Scientist: The target is a family 25 glycosyl transferase from Gammaproteobacteria, possibly a single domain: MKKYLISIETVDSQRLNNLFEQSIFKSYKDEFTKVGVRGIDLPILEYYKMGVARQIEPLSPGELGCTLSHVKSLRDFINSNEKYALIIEDDIIQINHFDLNSLEEQIEKLNLSECFLFSLCGIQLKINNQVRGIKLEKLICGKHILKLHPYYISKFSYACAYIVDKSMAKLLVDYHEIPHIYDHWGGLRYLSKNYNFYATHLFEHPEITGNYLYQSSLESERLFKGFKPKFKKNKLNKFLDSLIKFILKKTNSTYY

The starting nanobody, numbered sequentially along its chain, is: EVKLVESGGGLVQPGGSLRLSCAASGFISNIKDMAWYRQTPGKQRDLVADISIDGSIVYGDSVKGRFTISRDNTKNTVYLQMNSLKPEDTAVYYCTALLIDRSRRVTMTESWGQGTQVTVSS

Backbone model:
């Protein structure tokens, strides 16, 4: 399993020291490849070409930097001989004890559908509490696993810790050829019909406050975008969406 | 602050059994899991077993089927029942606990016990 750390911090920062003092990560610090793109440091022409010129809605420097950091990790992983990549952000918090090296063997034993993203963090957050799917019979590190129903993949947010296979990594690189906000998955359906999302709760996402650089920047930018004109939705599409939700609630569970 | 005290270590013959105890005291309301690690000289600590407050359990591969982790009904003491002991199980066994505080932002603290020696002599 190839391991990546998404961070713009310096190697000796207290933030990275706090991450690697956690017992899960302490023995594995040297196995992580640190990847970070500071969007604000991009040459202005490069930012314009990727984040503005080809976009319906411009990406902020922070949004583009985040996406480029993850995509850079995925490109490196694609060129490796490893079957899976573990990608983590630099402020996640462990919530139980397990051996990080056991994840690869456990993933193999699960026999997951190919082209998958397995989220390890963020399912606990309020924005994701409506996400539904099928609970697997098998566990990972003692925790339940939810296979997301395709309807809910576009409604699933945060990518703070996750595992991908090679085919999913390739799909995500293709998807971000014109960069998207990284945790906006809704456009994947126009590239492929064969991708799978799984979720479990192994890590906590830190509290959402104005003190966190990525979250405060993204939240401010999302509020600004909220003043744009809204598309009028077709009444038939609203009715069909409500009917789909009704049916799915009968056959699909929330994670908790 | 949480204090963890291990007990129940000692000398045992191969095939024998021991029961380790870890008593937690102090500010225990934030404990989310308790776990056992073991360490042999010159090696890193290995996970033996974990029990989360929600009842989830994790075992290390080398101890599955031989060791059982449990907690008492007061939830301030965790036990490790060790059966079918092998010379390879000889180590110092450490109790640990994760404390997670969500009052302002999510923070985590790990507490560690002093360790108890287990020796399996042939």
């Amino acid at each position: 399993m190839k391991k990546y750390l998404i961070s713009i911090e310096t190697v000796d920062s207290q933030r990275l020291n706090n991450l690697f003092e956690q017992s899960i990560f302490k023995s594995y610090k040297d196995e992580f490849t640190k990847v970070g793109v500071r969007g604000i440091d991009l040459p202005i022409l490069e930012y314009y070409k990727m984040g503005v010129a080809r976009q319906i809605e411009p990406l902020s420097p922070g949004e583009l930097g985040c996406t480029l950091s993850h995509v850079k990790s995925l490109r490196d992983f694609i060129n490796s001989n490893e079957k899976y990549a573990l990608i983590i952000e630099d402020d996640i918090i462990q919530i139980n004890h397990f051996d990080l090296n056991s994840l690869e063997e456990q993933i193999e034993k699960l026999n997951l559908s190919e082209c998958f993203l397995f989220s390890l963090c963020g399912i606990q957050l309020k924005i994701n509490n409506q996400v539904r799917g099928i609970k697997l019979e098998k566990l990972i590190c003692g925790k339940h696993i939810l296979k997301l129903h395709p309807y809910y993949i576009s409604k699933f947010s945060y990518a703070c810790a996750y595992i991908v296979d090679k085919s999913m990594a390739k799909l995500l690189v293709d998807y971000h050829e014109i960069p998207h906000i990284y945790d906006h998955w809704g456009g994947l359906r126009y590239l492929s019909k064969n991708y799978n999302f799984y979720a479990t709760h192994l890590f906590e996402h830190p509290e959402i406050t104005g003190n966190y650089l990525y979250q405060s920047s993204l939240e401010s930018e999302r509020l600004f975008k909220g003043f744009k004109p809204k598309f009028k939705k077709n009444k038939l599409n609203k009715f069909l969406d409500s009917l789909i939700k009704f049916i799915l609630k009968k056959t699909n569970s929330t994670y908790y | 602050e949480v204090k963890l005290v291990e007990s129940g270590g000692g000398l045992v013959q191969p095939g024998g059994s021991l029961r380790l105890s870890c008593a937690a005291s102090g500010f225990i309301s934030n404990i989310k899991d308790m776990a056992w690690y073991r360490q042999t000289p010159g090696k890193q600590r290995d996970l033996v077993a974990d029990i989360s407050i929600d009842g989830s359990i994790v075992y290390g591969d080398s101890v599955k089927g031989r060791f059982t982790i449990s907690r008492d009904n007061t939830k301030n003491t965790v036990y490790l029942q060790m059966n079918s002991l092998k010379p390879e199980d000889t180590a110092v066994y450490y109790c640990t606990a994760l404390l997670i505080d969500r009052s302002r932002r999510v923070t985590m603290t790990e507490s560690w016990g002093q360790g108890t020696q287990v020796t399996v002599s042939s």

Colleague: All structures and binding effects here are computational predictions, with no experimental measurements behind them.

Scientist: What happens with the binder's Lys32 to Leu, in CDR1?

Colleague: Predicted affinity is far lower, so the starting design remains our template, the best so far. Lys32 only grazes the target's Ile95, and the leucine candidate has no reliable binding pose. So faint a contact doesn't explain the loss.

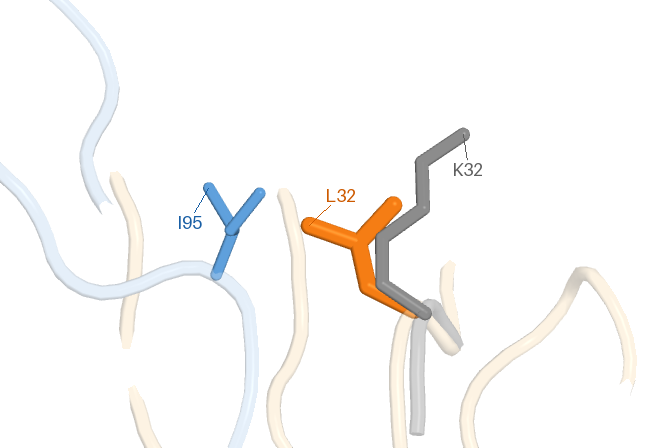
Lys32 to Leu on the template's pose near target Ile95, with the old side chain gray, the new one orange and the target blue. Only one of the repeated predictions is pictured each time, with dashes for its possible hydrogen bonds; the discussion ignores those that don't recur across predictions.

Scientist: And Leu98 to Phe, in CDR3?

Colleague: The calculation strongly disfavors it, and the template stays. Leu98 rests against the target's Gln94, Ile95, Asn96 and His97. With phenylalanine the binder cannot be placed confidently, perhaps because the ring crowds that loop.

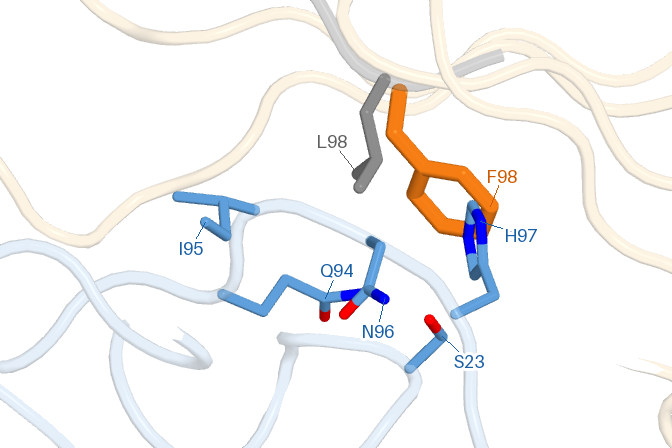
Leu98 to Phe on the template's pose, with target Ser23 and Gln94 through His97.

Scientist: What about Ser103 to Gly, also in CDR3?

Colleague: This candidate is expected to be a stronger binder and becomes the template. Serine has no lasting target contact, while glycine brushes the target's Ile208, which the binder's Val106 now also meets. Glycine's backbone freedom may help the loop settle.

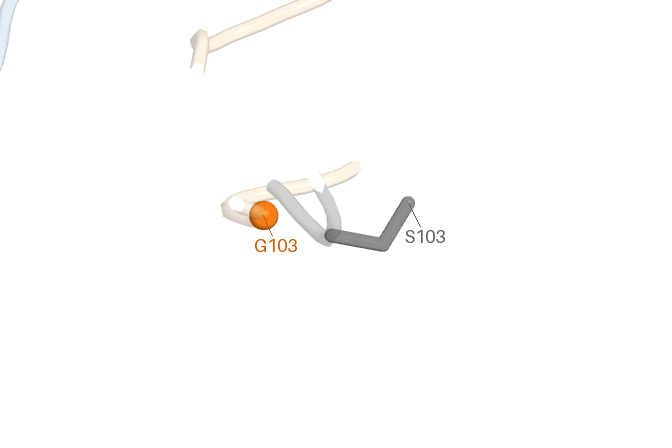
Ser103 to Gly, with no target residue near enough to draw.

Scientist: How does Val106 to Leu fare, further along that loop?

Colleague: Predicted affinity is about the same, so valine stays. Valine lies against the target's Ile93, Pro206 and Ile208, with a backbone hydrogen bond to Pro206. Leucine trades Ile208 for Glu204 and loses that bond, and the binder's Ser52 loses its hydrogen bond to target Lys143.

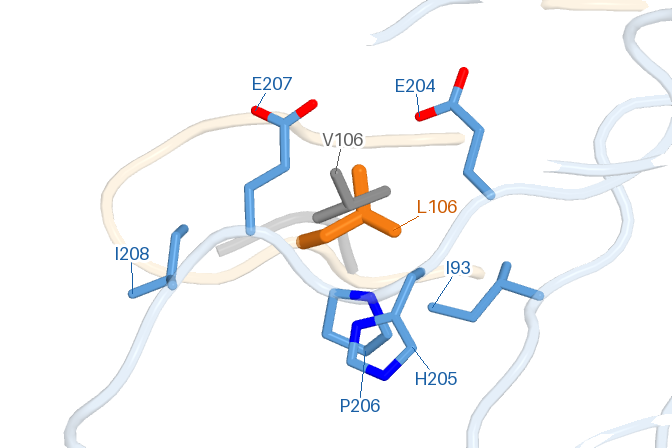
Val106 to Leu, with target Ile93 and Glu204 through Ile208.

Scientist: And Val106 to Ile?

Colleague: The calculation has no real preference, leaving the template unchanged. Of valine's target partners, isoleucine keeps only Ile93, and the binder's Ile100 parts from target Ile95. The other contacts at position 106 may therefore matter little.

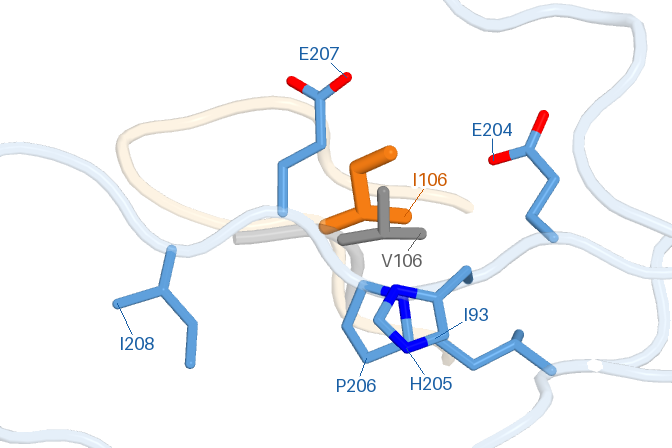
Val106 to Ile, with target Ile93 and Glu204 through Ile208.

Scientist: What does Ser52 to Tyr do in CDR2?

Colleague: It is predicted to destabilize the complex greatly and is dropped. Serine hydrogen-bonds to the target's Lys143, whereas tyrosine yields no dependable pose. There may be too little room for an aromatic ring.

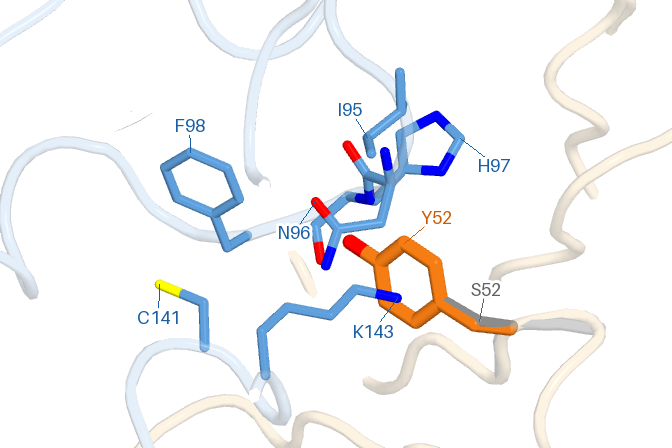
Ser52 to Tyr on the template's pose, with target Ile95 through Phe98, Cys141 and Lys143.

Scientist: How does Leu98 to Phe do with Gly103 in place?

Colleague: Predicted affinity is again far lower, so leucine remains. Its fit along the target's Gln94 through His97 gives way to an uncertain pose, suggesting that the glycine doesn't help accommodate the ring.

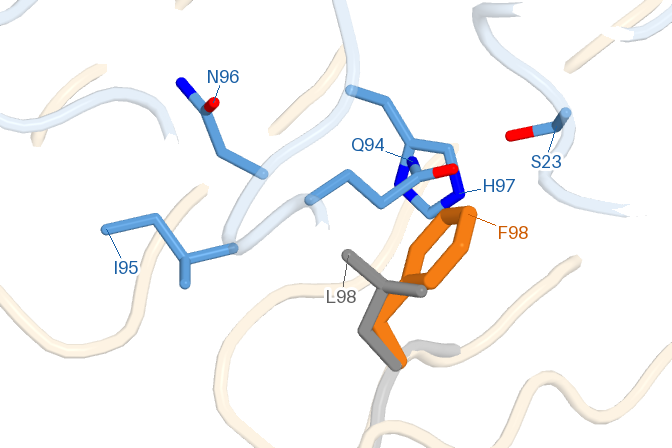
Leu98 to Phe on the Gly103 template's pose, with target Ser23 and Gln94 through His97.

Scientist: What about Ser29 to Asp, in CDR1?

Colleague: That replacement is predicted to boost binding and joins Gly103 in the template. It adds a negative charge, but neither side chain touches the target consistently, so the contacts leave the gain unexplained.

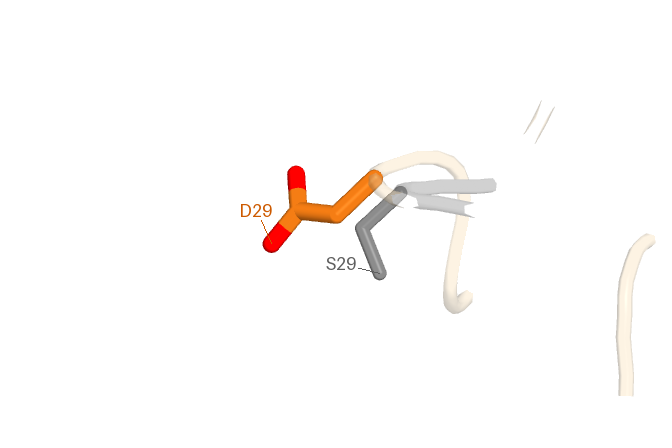
Ser29 to Asp, with no target residue near enough to draw.

Scientist: And Leu98 to Ser, back in CDR3?

Colleague: This is expected to be a much weaker binder and is set aside. No convincing pose emerges, and small, polar serine probably cannot cover the target's Gln94 through His97 as leucine does. Together with phenylalanine, it suggests that the site needs a hydrophobic side chain of a particular shape.

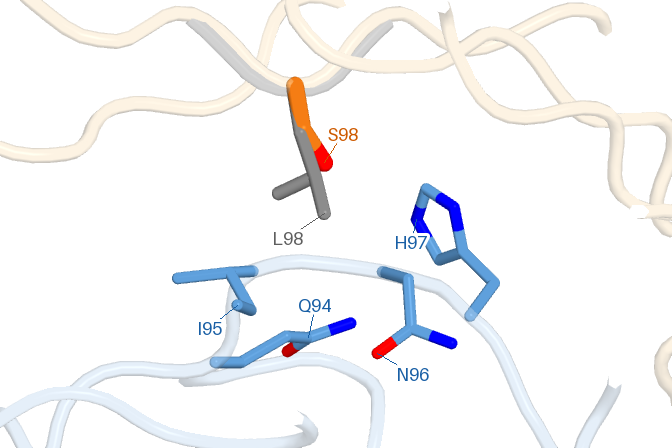
Leu98 to Ser on the template's pose, with target Gln94 through His97.

Scientist: What comes of Glu110 to Leu, in CDR3?

Colleague: It is predicted to diminish binding sharply, so glutamate stays. Glu110 hydrogen-bonds to the target's His97 and to both backbone and side chain of Ser23. Leucine's side chain cannot form such bonds, which may be why the candidate has no clear pose.

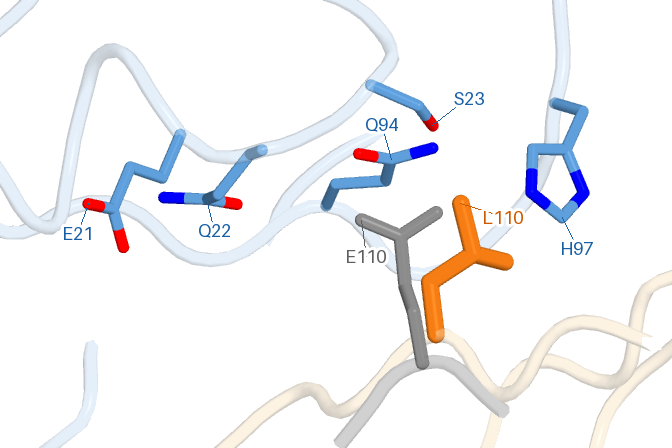
Glu110 to Leu on the template's pose, with target Glu21 through Ser23, Gln94 and His97.

Scientist: How about Arg105 to Lys, in the same loop?

Colleague: Predicted affinity hardly moves, and the template keeps arginine. Arginine skims the target's Pro206 and Glu207, while lysine forms a salt bridge with Glu207. Pairing charges costs them some hydration, which may cancel the benefit.

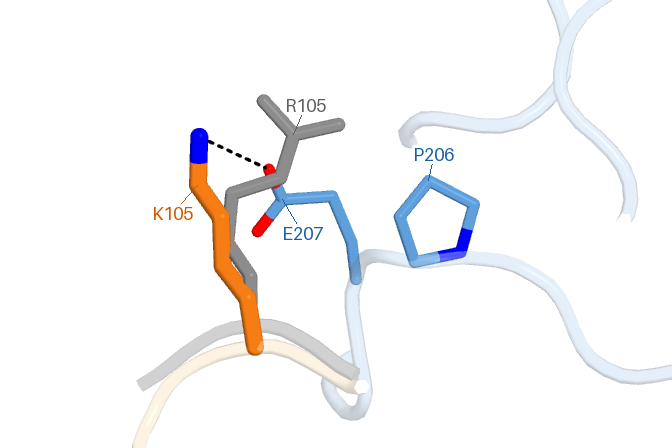
Arg105 to Lys, with target Pro206 and Glu207.

Scientist: And Glu110 to Arg?

Colleague: It is heavily disfavored by the calculation and isn't kept. In place of glutamate's bonds to the target's Ser23 and His97, there is no trustworthy pose. Neither arginine nor leucine offers glutamate's hydrogen-bond acceptors, a plausible reason for both losses.

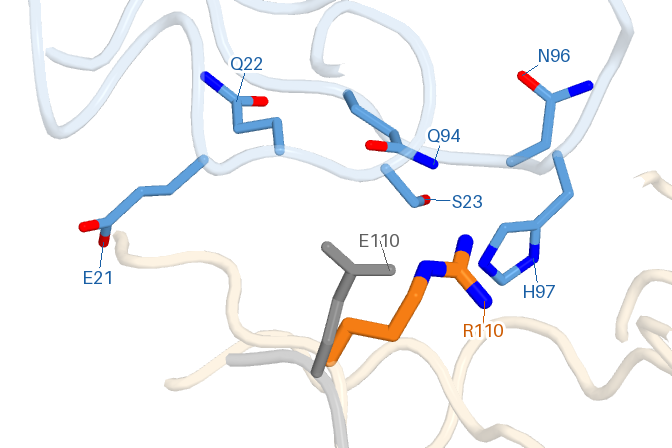
Glu110 to Arg on the template's pose, with target Glu21 through Ser23, Gln94, Asn96 and His97.

Scientist: What does Asp33 to Ser do in CDR1?

Colleague: It is predicted to stabilize the complex and enters the template. Like aspartate, serine sits against the target's Asn96 and hydrogen-bonds to His97. The binder's Asp50 gains packing against target Asn96, as does its Arg102 against target Glu204. A smaller, neutral residue may let Asp50 settle closer.

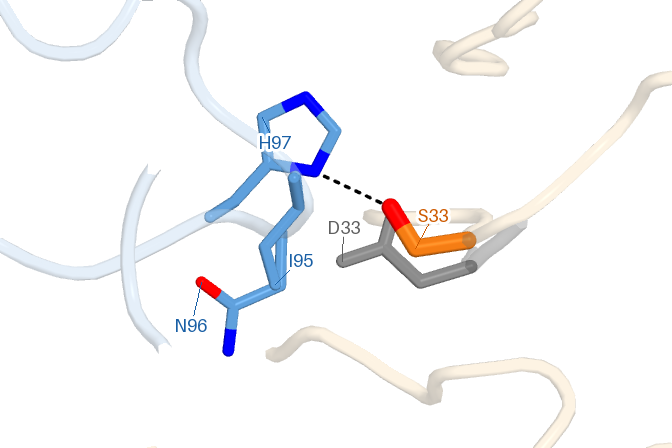
Asp33 to Ser, with target Ile95, Asn96 and His97.

Scientist: What about Met108 to Asp, in CDR3?

Colleague: Predicted affinity is much lower, so methionine is retained. It nestles against the target's Gln22 and Ile93, whereas aspartate makes no persistent contact. The binder's Arg102 also loses its packing and salt bridge with target Glu204, and its Val106 leaves target Ile93. A short, charged side chain probably suits this partly hydrophobic patch poorly, unsettling the loop.

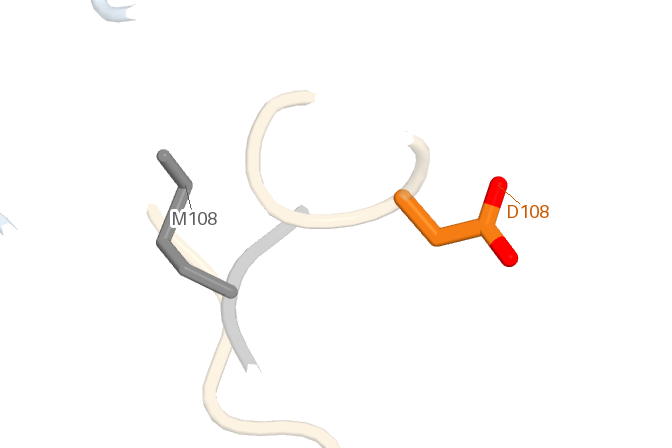
Met108 to Asp, with the template laid onto the candidate's pose and no target residue near enough to draw.

Scientist: And Ser56 to Ala, in CDR2?

Colleague: Binding is predicted to be essentially unchanged, and serine stays. Alanine loses the hydrogen bond to the target's Gly142 backbone but still lies against Gly142 and Lys143, so that bond seems dispensable.

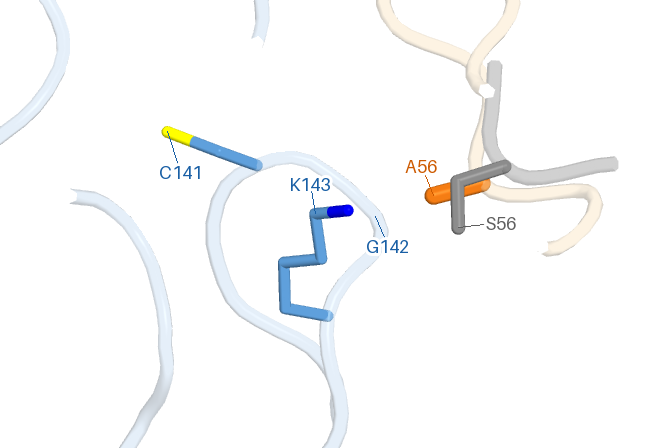
Ser56 to Ala, with target Cys141, Gly142 and Lys143.

Scientist: How does Val106 to Ile fare on the current template?

Colleague: It is expected to bind about equally well, so valine remains. Here valine meets the target's Ile93, Glu204 and Pro206, and isoleucine gives up Pro206. The binder's Met108 gains contact with target Gln94, while its Arg102 loses packing against target Glu204, possibly an even trade.

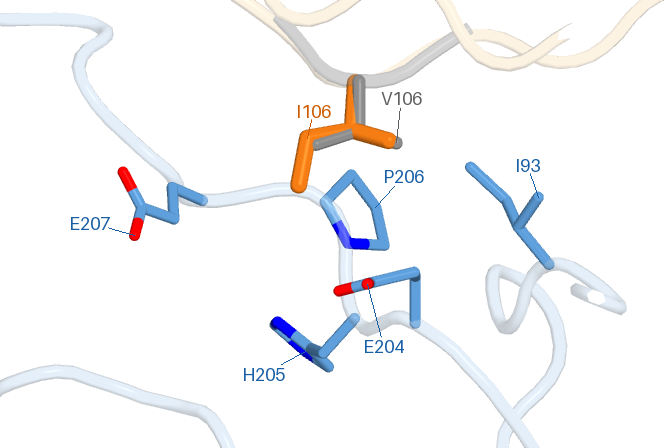
Val106 to Ile, with target Ile93 and Glu204 through Glu207.

Scientist: Which candidate ranks highest overall?

Colleague: The one combining Ser103 to Gly, Ser29 to Asp and Asp33 to Ser. Its interface is modelled with confidence, and its predicted affinity is far higher than the starting design's: EVKLVESGGGLVQPGGSLRLSCAASGFIDNIKSMAWYRQTPGKQRDLVADISIDGSIVYGDSVKGRFTISRDNTKNTVYLQMNSLKPEDTAVYYCTALLIDRGRRVTMTESWGQGTQVTVSS

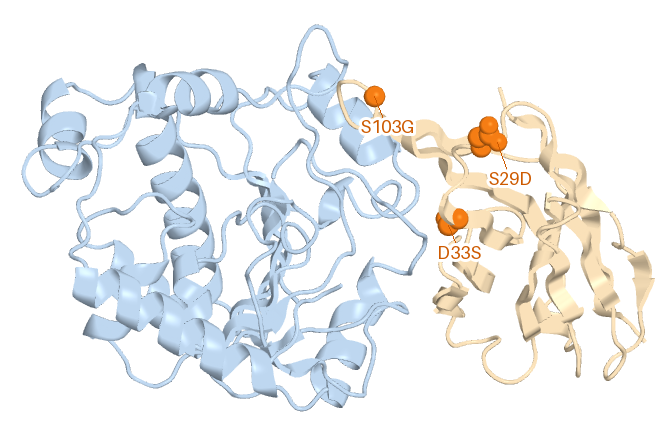
The whole final complex, with the target pale blue, the binder pale orange and the replacements at 29, 33 and 103 as orange spheres.

Scientist: So what does this target want from a binder?

Colleague: The predictions favor a close fit around the target loop from Ile93 to Phe98, especially His97. That means a leucine-shaped hydrophobic side chain at binder position 98, a hydrogen-bond acceptor like glutamate at 110, and a long nonpolar residue like methionine at 108. The binder's Ala35, Tyr37, Leu47, Asp50 and Thr96 also surround that histidine, while its Asp54 and Arg102 form salt bridges with target Lys143 and Glu204, though no candidate tests those positions.

In the binder, the calculation also prefers small, neutral serine at 33, glycine at 103 and aspartate at 29, and it tolerates conservative replacements at 56, 105 and 106. It argues against phenylalanine or serine at 98, leucine or arginine at 110, aspartate at 108 and bulky tyrosine at 52.